# Fitting a nanobody to an actinomycete S1 motif protein

How does a binder cover a surface where hydrophobic side chains sit right beside charged ones? Burying the first kind is favorable, but burying the second costs hydration that polar partners must repay. This site, on an S1 motif domain-containing protein from Actinomycetes, poses that problem across a helical patch, an acidic loop and neighboring strands. Nothing here has been assayed: all structures and effects on binding are model predictions.

Target sequence: MEPQARVRYEVVRCSVYGHAPYGLLIESEDGERGFVDSSYITDNPGEPWPAVGQQLRCVVLCYTGDGRLCAAAIPLYVEMVAAADDPAAAADQWGSLTGRGRQHD

Starting nanobody: QVQLVESGGGLVQAGGSLRLSCAASGSISSNNYMGWYRQAPGKQRELVATINSGGITLYADSVKGRFTISRDNAKNTVYLQMNSLKPEDTAVYYCRHYNSYTADDPGYWGQGTQVTVSS

Predicted starting complex, target first:
């Protein structure tokens, strides 16, 4: 396996190939499989999750110990991180503005 | 494709008020975001306020308590009520729209409207 296939805060295009109780099952444009945790899917809890087959812009958060891609899909989070000169600062700002749990430490 | 029409900028005295409007038209999904960014000379563009299609709002700390974002979903229009304006609010204000989760659609910016707050 290549070390550091993607870096934290990299924007990646993904497709949803399934829903699981814990979140979205995604495949990146390069064929890497991973997931979006339910806490990183939406900031509008009354709306349905993205459908199977839907394309998303995602932000890389980490890789799990077994090598799966872990990403965020919340639209405002992705927008703020993708536009920032300092993505880590943007992620911190998003957490501060929303008061939501933060996983980037 | 989305088109944005901004209005409401101008020159105002410190302590005054302005209301910005931005009407969106075109391919608008049911799950979208609208908002306002601003850029002052020599500074980076910054988020001012955003509102999603479900009505959830977020504000920059520098404007909390003074600015109010709202939207009329029937008109696909977002408003920014700016009260207690200060000279440091002087900037070009840009309307922002993007549909949620669209991988190949980077969203849209308005052309910008100047807000100038004189002391």
């Amino acid at each position: 396996m290549e070390p550091q296939a993607r870096v934290r805060y990299e924007v990646v295009r993904c497709s949803v190939y399934g829903h699981a109780p814990y979140g979205l099952l995604i495949e990146s444009e390069d064929g890497e499989r991973g997931f979006v945790d339910s806490s990183y899917i939406t900031d509008n809890p009354g709306e349905p999750w993205p459908a199977v087959g839907q394309q998303l812009r995602c932000v890389v958060l980490c890789y799990t110990g077994d090598g799966r891609l872990c990403a965020a899909a919340i639209p405002l989070y992705v927008e703020m991180v993708a536009a920032a000169d300092d993505p880590a600062a943007a992620a911190d700002q998003w957490g501060s503005l929303t008061g939501r749990g933060r996983q980037h430490d | 494709q989305v088109q944005l029409v901004e209005s409401g900028g101008g020159l105002v005295q410190a302590g005054g008020s302005l209301r910005l409007s931005c009407a969106a038209s075109g391919s608008i999904s049911s799950n979208n975001y609208m908002g306002w960014y601003r850029q002052a000379p020599g500074k980076q563009r910054e988020l001012v306020a955003t509102i999603n299609s479900g009505g959830i709002t977020l504000y920059a700390d520098s404007v909390k308590g003074r600015f109010t974002i709202s939207r009329d979903n029937a008109k696909n229009t977002v408003y920014l009520q700016m009260n207690s304006l200060k000279p440091e609010d002087t900037a070009v204000y840009y309307c922002r729209h993007y549909n949620s989760y669209t991988a190949d659609d980077p969203g849209y910016w308005g052309q910008g409207t100047q807000v100038t707050v004189s002391s």

Residues are numbered sequentially along each chain, without an antibody numbering scheme. Every replacement is in the binder, and each mutant is compared with the working design, the best one up to that point.

## Y59R

Here's what Y59R is predicted to do: it leaves affinity about unchanged. In CDR2, tyrosine and arginine alike only graze target L97, so this position probably contributes little. Binder Y37 loses its hydrogen bond to target E79 without evident cost. The working design keeps Y59.

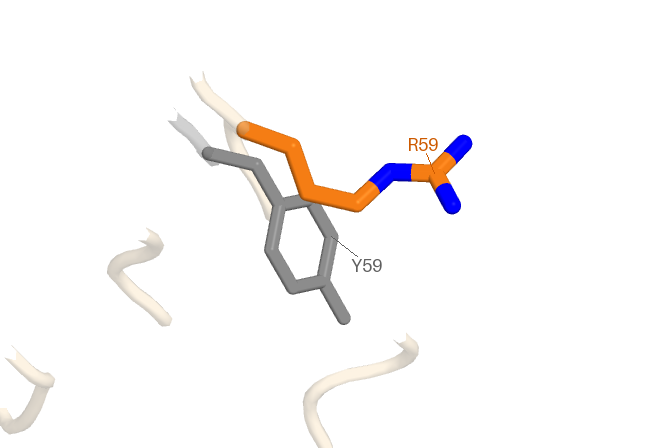
Y59R, with the old side chain gray and the new one orange; target residues, blue in these close-ups, are too distant to appear here. Throughout, dashed lines are the polar contacts of just the one model drawn; a bond that most other predictions lack is treated as absent in the text.

## Y101K

Predicted binding, given Y101K, drops. In CDR3, Y101 rests against target I41, P50, L56, A73 and P75, and hydrogen-bonds to T42 and the I41 backbone. A flexible, charged lysine seems ill suited to these hydrophobic surroundings, although the model cannot place it reliably. Y101 stays.

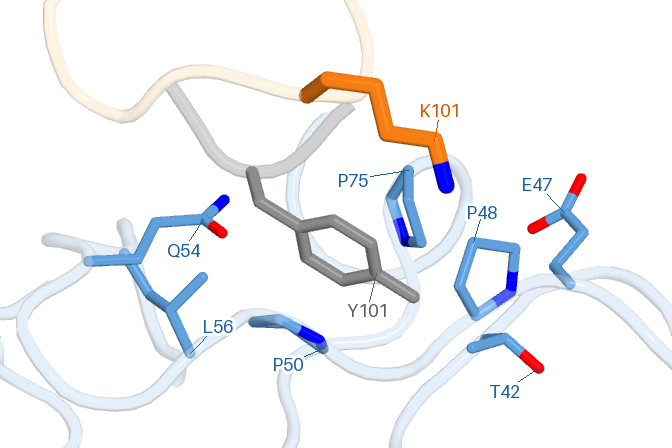
Y101K beside target T42, E47, P48, P50, Q54, L56 and P75.

## Y101I

The Y101I substitution greatly reduces predicted affinity. Isoleucine is hydrophobic, but short and branched, and probably cannot span the pocket from target I41 to P75 as a flat ring does. Its placement is also uncertain, so this remains an inference. The working design is unchanged.

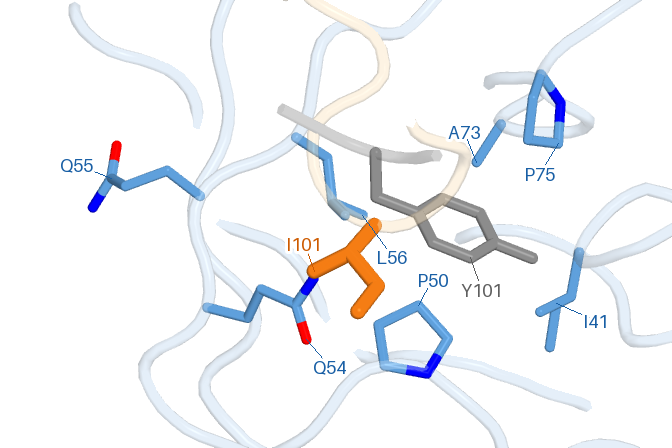
Y101I laid onto the earlier design's pose, with target I41, P50, Q54, Q55, L56, A73 and P75.

## I56H

In the model, I56H keeps affinity roughly where it is. Binder I56, in CDR2, skims target D43, N44 and P45, while histidine makes no consistent contact. Elsewhere, binder L47 gains contact with target M80 and binder Y101 loses target A73. Apparently the isoleucine offers little to lose, and histidine is not adopted.

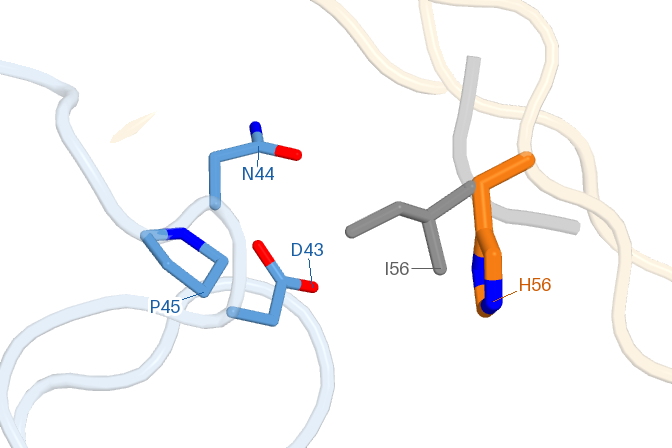
I56H near target D43, N44 and P45.

## Y98F

With Y98F, computed binding rises. This CDR3 ring already lies against target P75 and E79. Without its hydroxyl it also meets target L76, as does binder Y33. A wholly nonpolar ring plausibly settles better on this helical patch. F98 joins the working design.

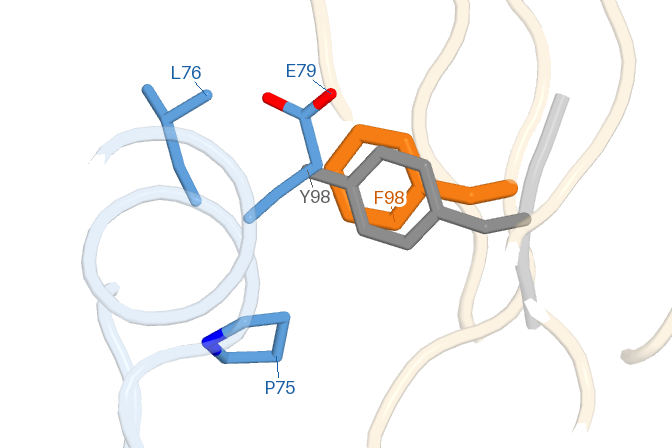
Y98F against target P75, L76 and E79.

## S53T

The S53T substitution is essentially neutral for predicted affinity. In CDR2, S53 hydrogen-bonds to target E47, whereas threonine just brushes N44. Binder N31 also loses its bond to E47, while binder L47 gains target M80. These hydrogen bonds may be worth little more than the bonds to water they replace. S53 is retained.

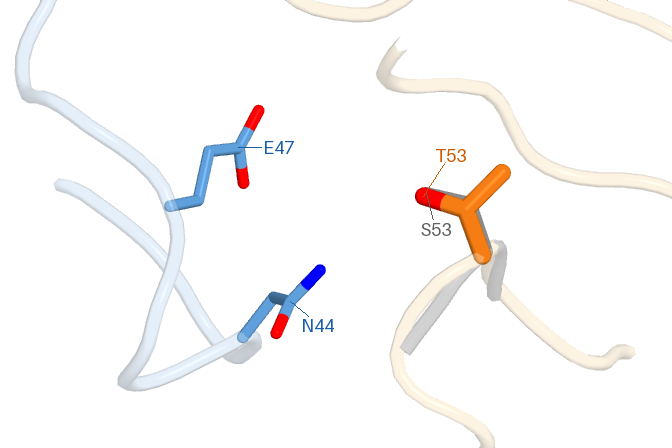
S53T near target N44 and E47.

## I56R

Here's what I56R does in the model: it raises affinity. Where isoleucine merely skims the target's acidic loop, arginine hydrogen-bonds to the D43 backbone. Its reach and positive charge probably supply what histidine, shorter and mostly neutral, does not. Binder T102 also gains a backbone bond with target R57, although binder N31 loses packing against target E47 and binder Y101 loses its bond to target T42. R56 is carried forward.

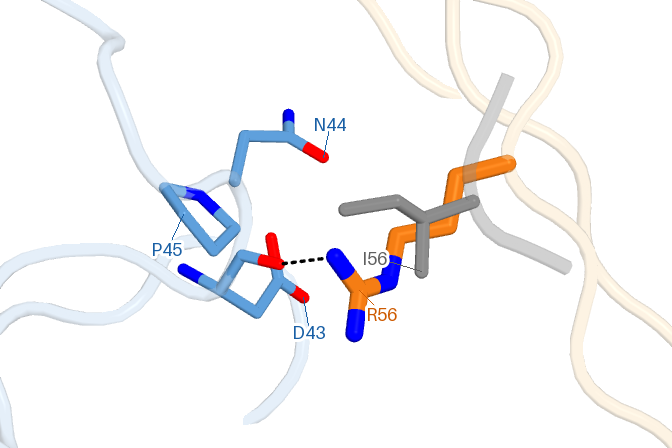
I56R beside target D43, N44 and P45.

## Y101F

Given Y101F, binding is expected to rise. In the current working design, tyrosine contacts target P50, L56 and P75 and hydrogen-bonds to the I41 backbone. Phenylalanine gives up that bond but adds packing against I41, E47 and A73, keeping a backbone bond to target Q54. Nearby, binder S100 takes over from N31 in hydrogen-bonding to target E47.

Taken with lysine and isoleucine, this suggests that the pocket rewards an aromatic ring and fits it better without a hydroxyl. F101 enters the working design.

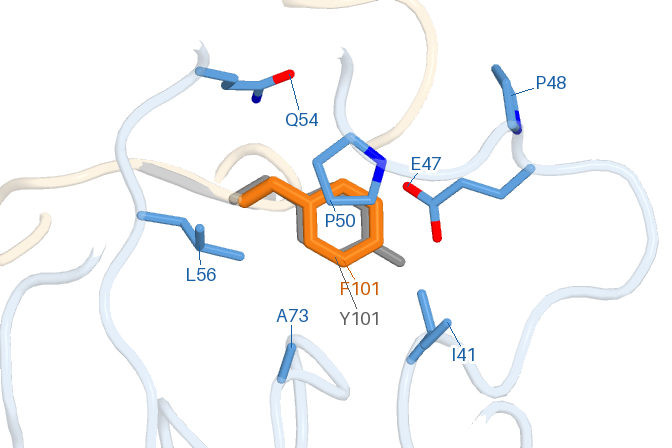
Y101F among target I41, E47, P48, P50, Q54, L56 and A73.

## S100R

The S100R substitution sharply reduces computed affinity. In CDR3, S100 hydrogen-bonds to target E47 and touches P75. Arginine keeps the P75 contact and forms a salt bridge with E47, but its neighbors suffer: binder N31, Y33 and F101 lose packing against target E47, L76 and A73, respectively. Its bulk probably costs more than the salt bridge returns. S100 stays.

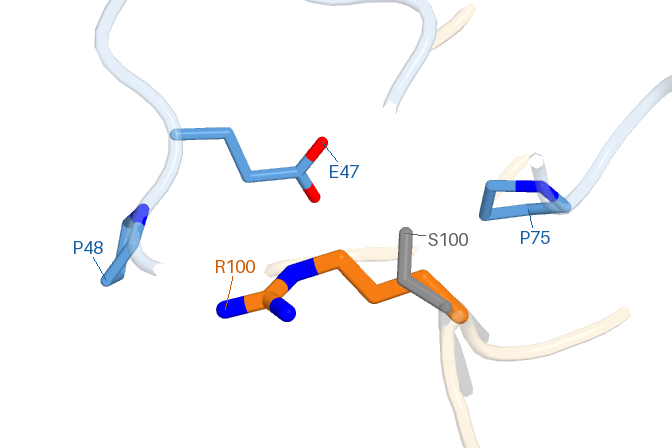
S100R with target E47, P48 and P75.

## Y33M

Y33M is predicted to lower affinity substantially. In CDR1, Y33 serves both kinds of surface, hydrogen-bonding to target D43 while its ring lies against P75 and L76. Methionine keeps only L76, and binder T50 and F101 lose contact with target L76 and L56, respectively. A nonpolar chain apparently cannot do both jobs, and Y33 remains.

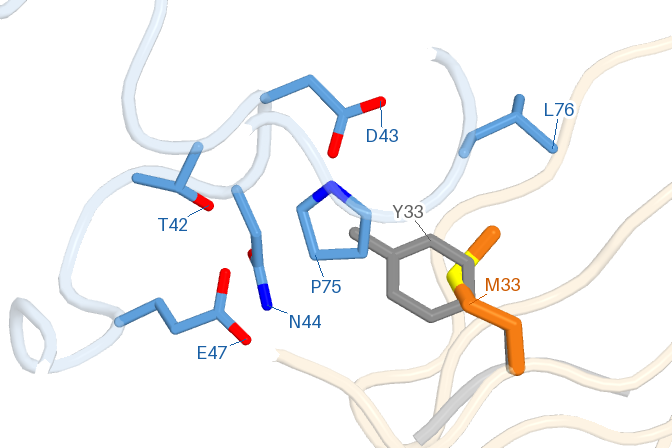
Y33M with target T42, D43, N44, E47, P75 and L76.

## Y33A

Modelled binding drops with Y33A. Alanine has no lasting target contact, forfeiting the D43 bond and the packing against P75 and L76. The penalty is smaller than methionine's, perhaps because alanine leaves neighboring contacts undisturbed. The working design keeps tyrosine.

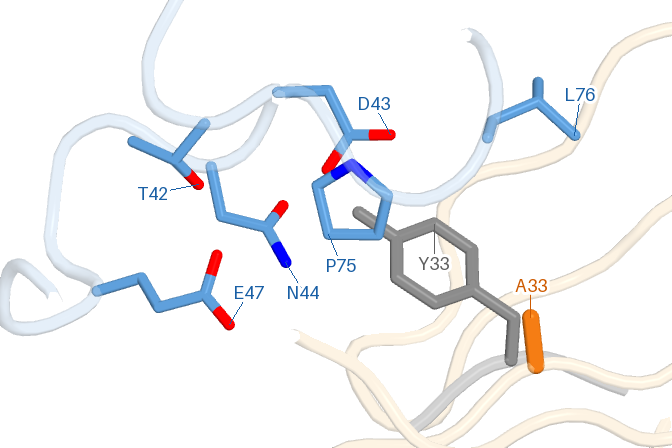
Y33A with target T42, D43, N44, E47, P75 and L76.

## S100E

The S100E substitution greatly weakens predicted binding. Glutamate still touches target P75 and gains a hydrogen bond to N44, but it replaces serine's bond to E47 with a close approach of negative charges. Binder F101 also loses target L56 and A73. Since both charges fare badly here, size is probably the shared problem, with repulsion an added burden for glutamate. S100 is kept.

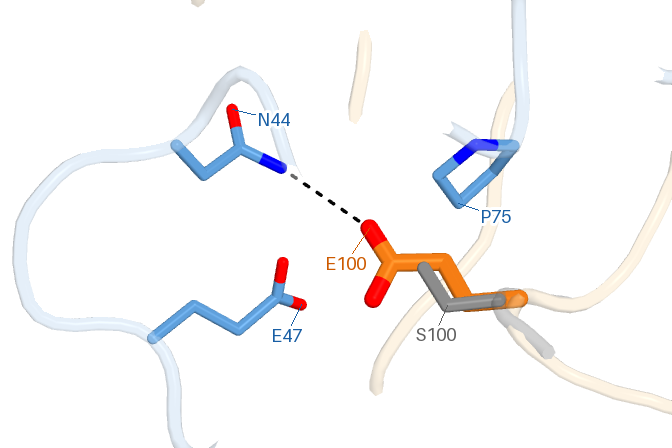
S100E near target N44, E47 and P75.

## Y33I

Here's the prediction for Y33I: it lowers affinity steeply. Like methionine, isoleucine holds target L76 but loses D43 and P75, and again binder T50 and F101 lose packing. A new salt bridge from binder R56 to target D43 does not compensate. All the replacements here point to a need for tyrosine's combination of ring and hydroxyl, though none separates the two. Y33 stays.

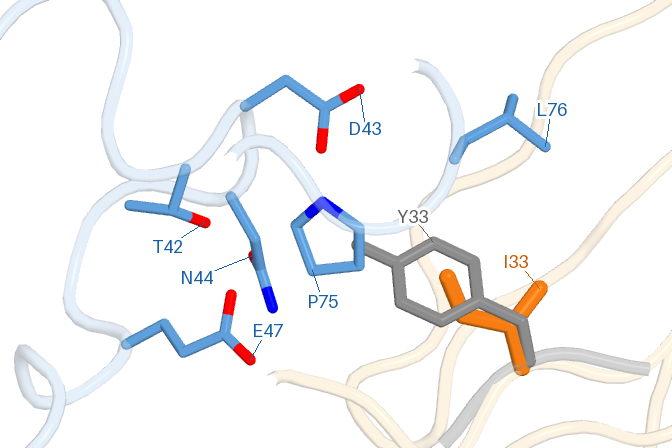
Y33I with target T42, D43, N44, E47, P75 and L76.

## F98G

Given F98G, predicted binding falls a long way. Glycine abandons the ring's contacts with target P75, L76 and E79. Binder Y33 picks up E79 but loses D43 and L76, which suggests that F98 also helps position this neighbor. Added backbone flexibility may contribute too. F98 is retained.

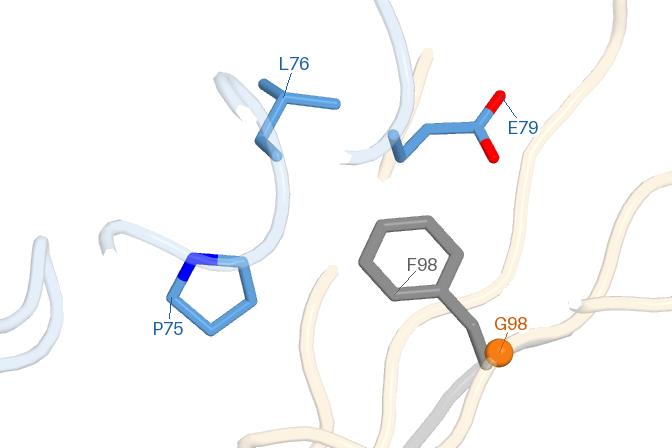
F98G beside target P75, L76 and E79.

## F98R

The F98R substitution markedly reduces modelled affinity. Arginine might seem a natural partner for target E79, but it ends up near the like charge of target R57 and loses the ring's packing against P75, L76 and E79. Binder S100 also loses target P75. This position appears to need nonpolar coverage, and the working design keeps F98.

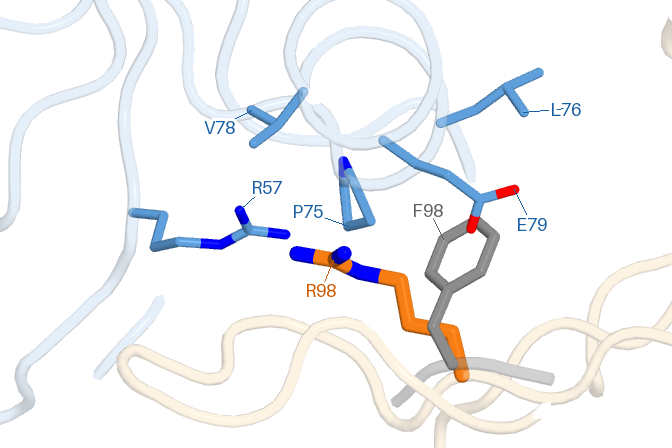
F98R with target R57, P75, L76, V78 and E79.

## A103L

A103L raises affinity, according to the model. In CDR3, alanine touches target R13 and Q55, whereas leucine lies against Q55 and hydrophobic L56. Binder P106 gains packing against target E79 and A82, and binder L47 gains a backbone bond to target Q93. The price is the salt bridge from binder D104 to target R13, along with backbone bonds made by binder F101 and T102. Better nonpolar packing plausibly outweighs these losses, though the gain may be spread across the rearranged interface. L103 is adopted.

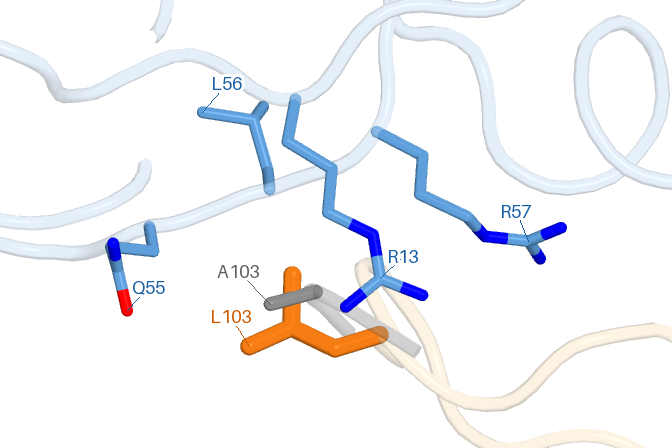
A103L beside target R13, Q55, L56 and R57.

## The resulting design

The best design combines I56R, Y98F, Y101F and A103L. It is predicted to bind far better than the starting nanobody, with a confidently modelled interface.

Final sequence: QVQLVESGGGLVQAGGSLRLSCAASGSISSNNYMGWYRQAPGKQRELVATINSGGRTLYADSVKGRFTISRDNAKNTVYLQMNSLKPEDTAVYYCRHFNSFTLDDPGYWGQGTQVTVSS

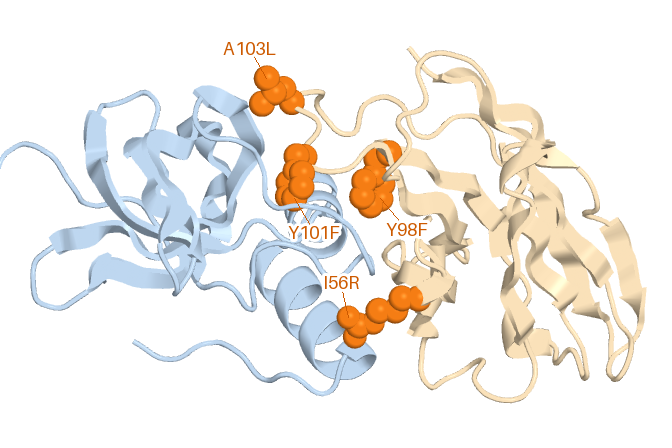
The final complex, with the target pale blue, the binder pale orange and the side chains that differ from the start as orange spheres.

## What this target wants from a binder

The predictions favor an aromatic core around target P75. Binder F101 fills the pocket lined by target I41, P50, L56 and A73, and F98 covers L76 and E79. Phenylalanine is preferred over tyrosine at both positions. At binder position 33, tyrosine is favored, linking the hydrophobic patch to target D43.

Around that core, the predictions favor a small polar serine at binder position 100, leucine at 103 against target Q55 and L56, and arginine at 56, which forms a salt bridge with target D43 in the final model. Binder R96 pairs with target E79, though its contribution is untested. Binder positions 53 and 59 tolerate the replacements tried.

The models argue against removing the rings at binder positions 33, 98 and 101, or putting long, charged side chains at 98, 100 or 101. A new salt bridge appears to be a poor trade here when it disturbs the aromatic packing.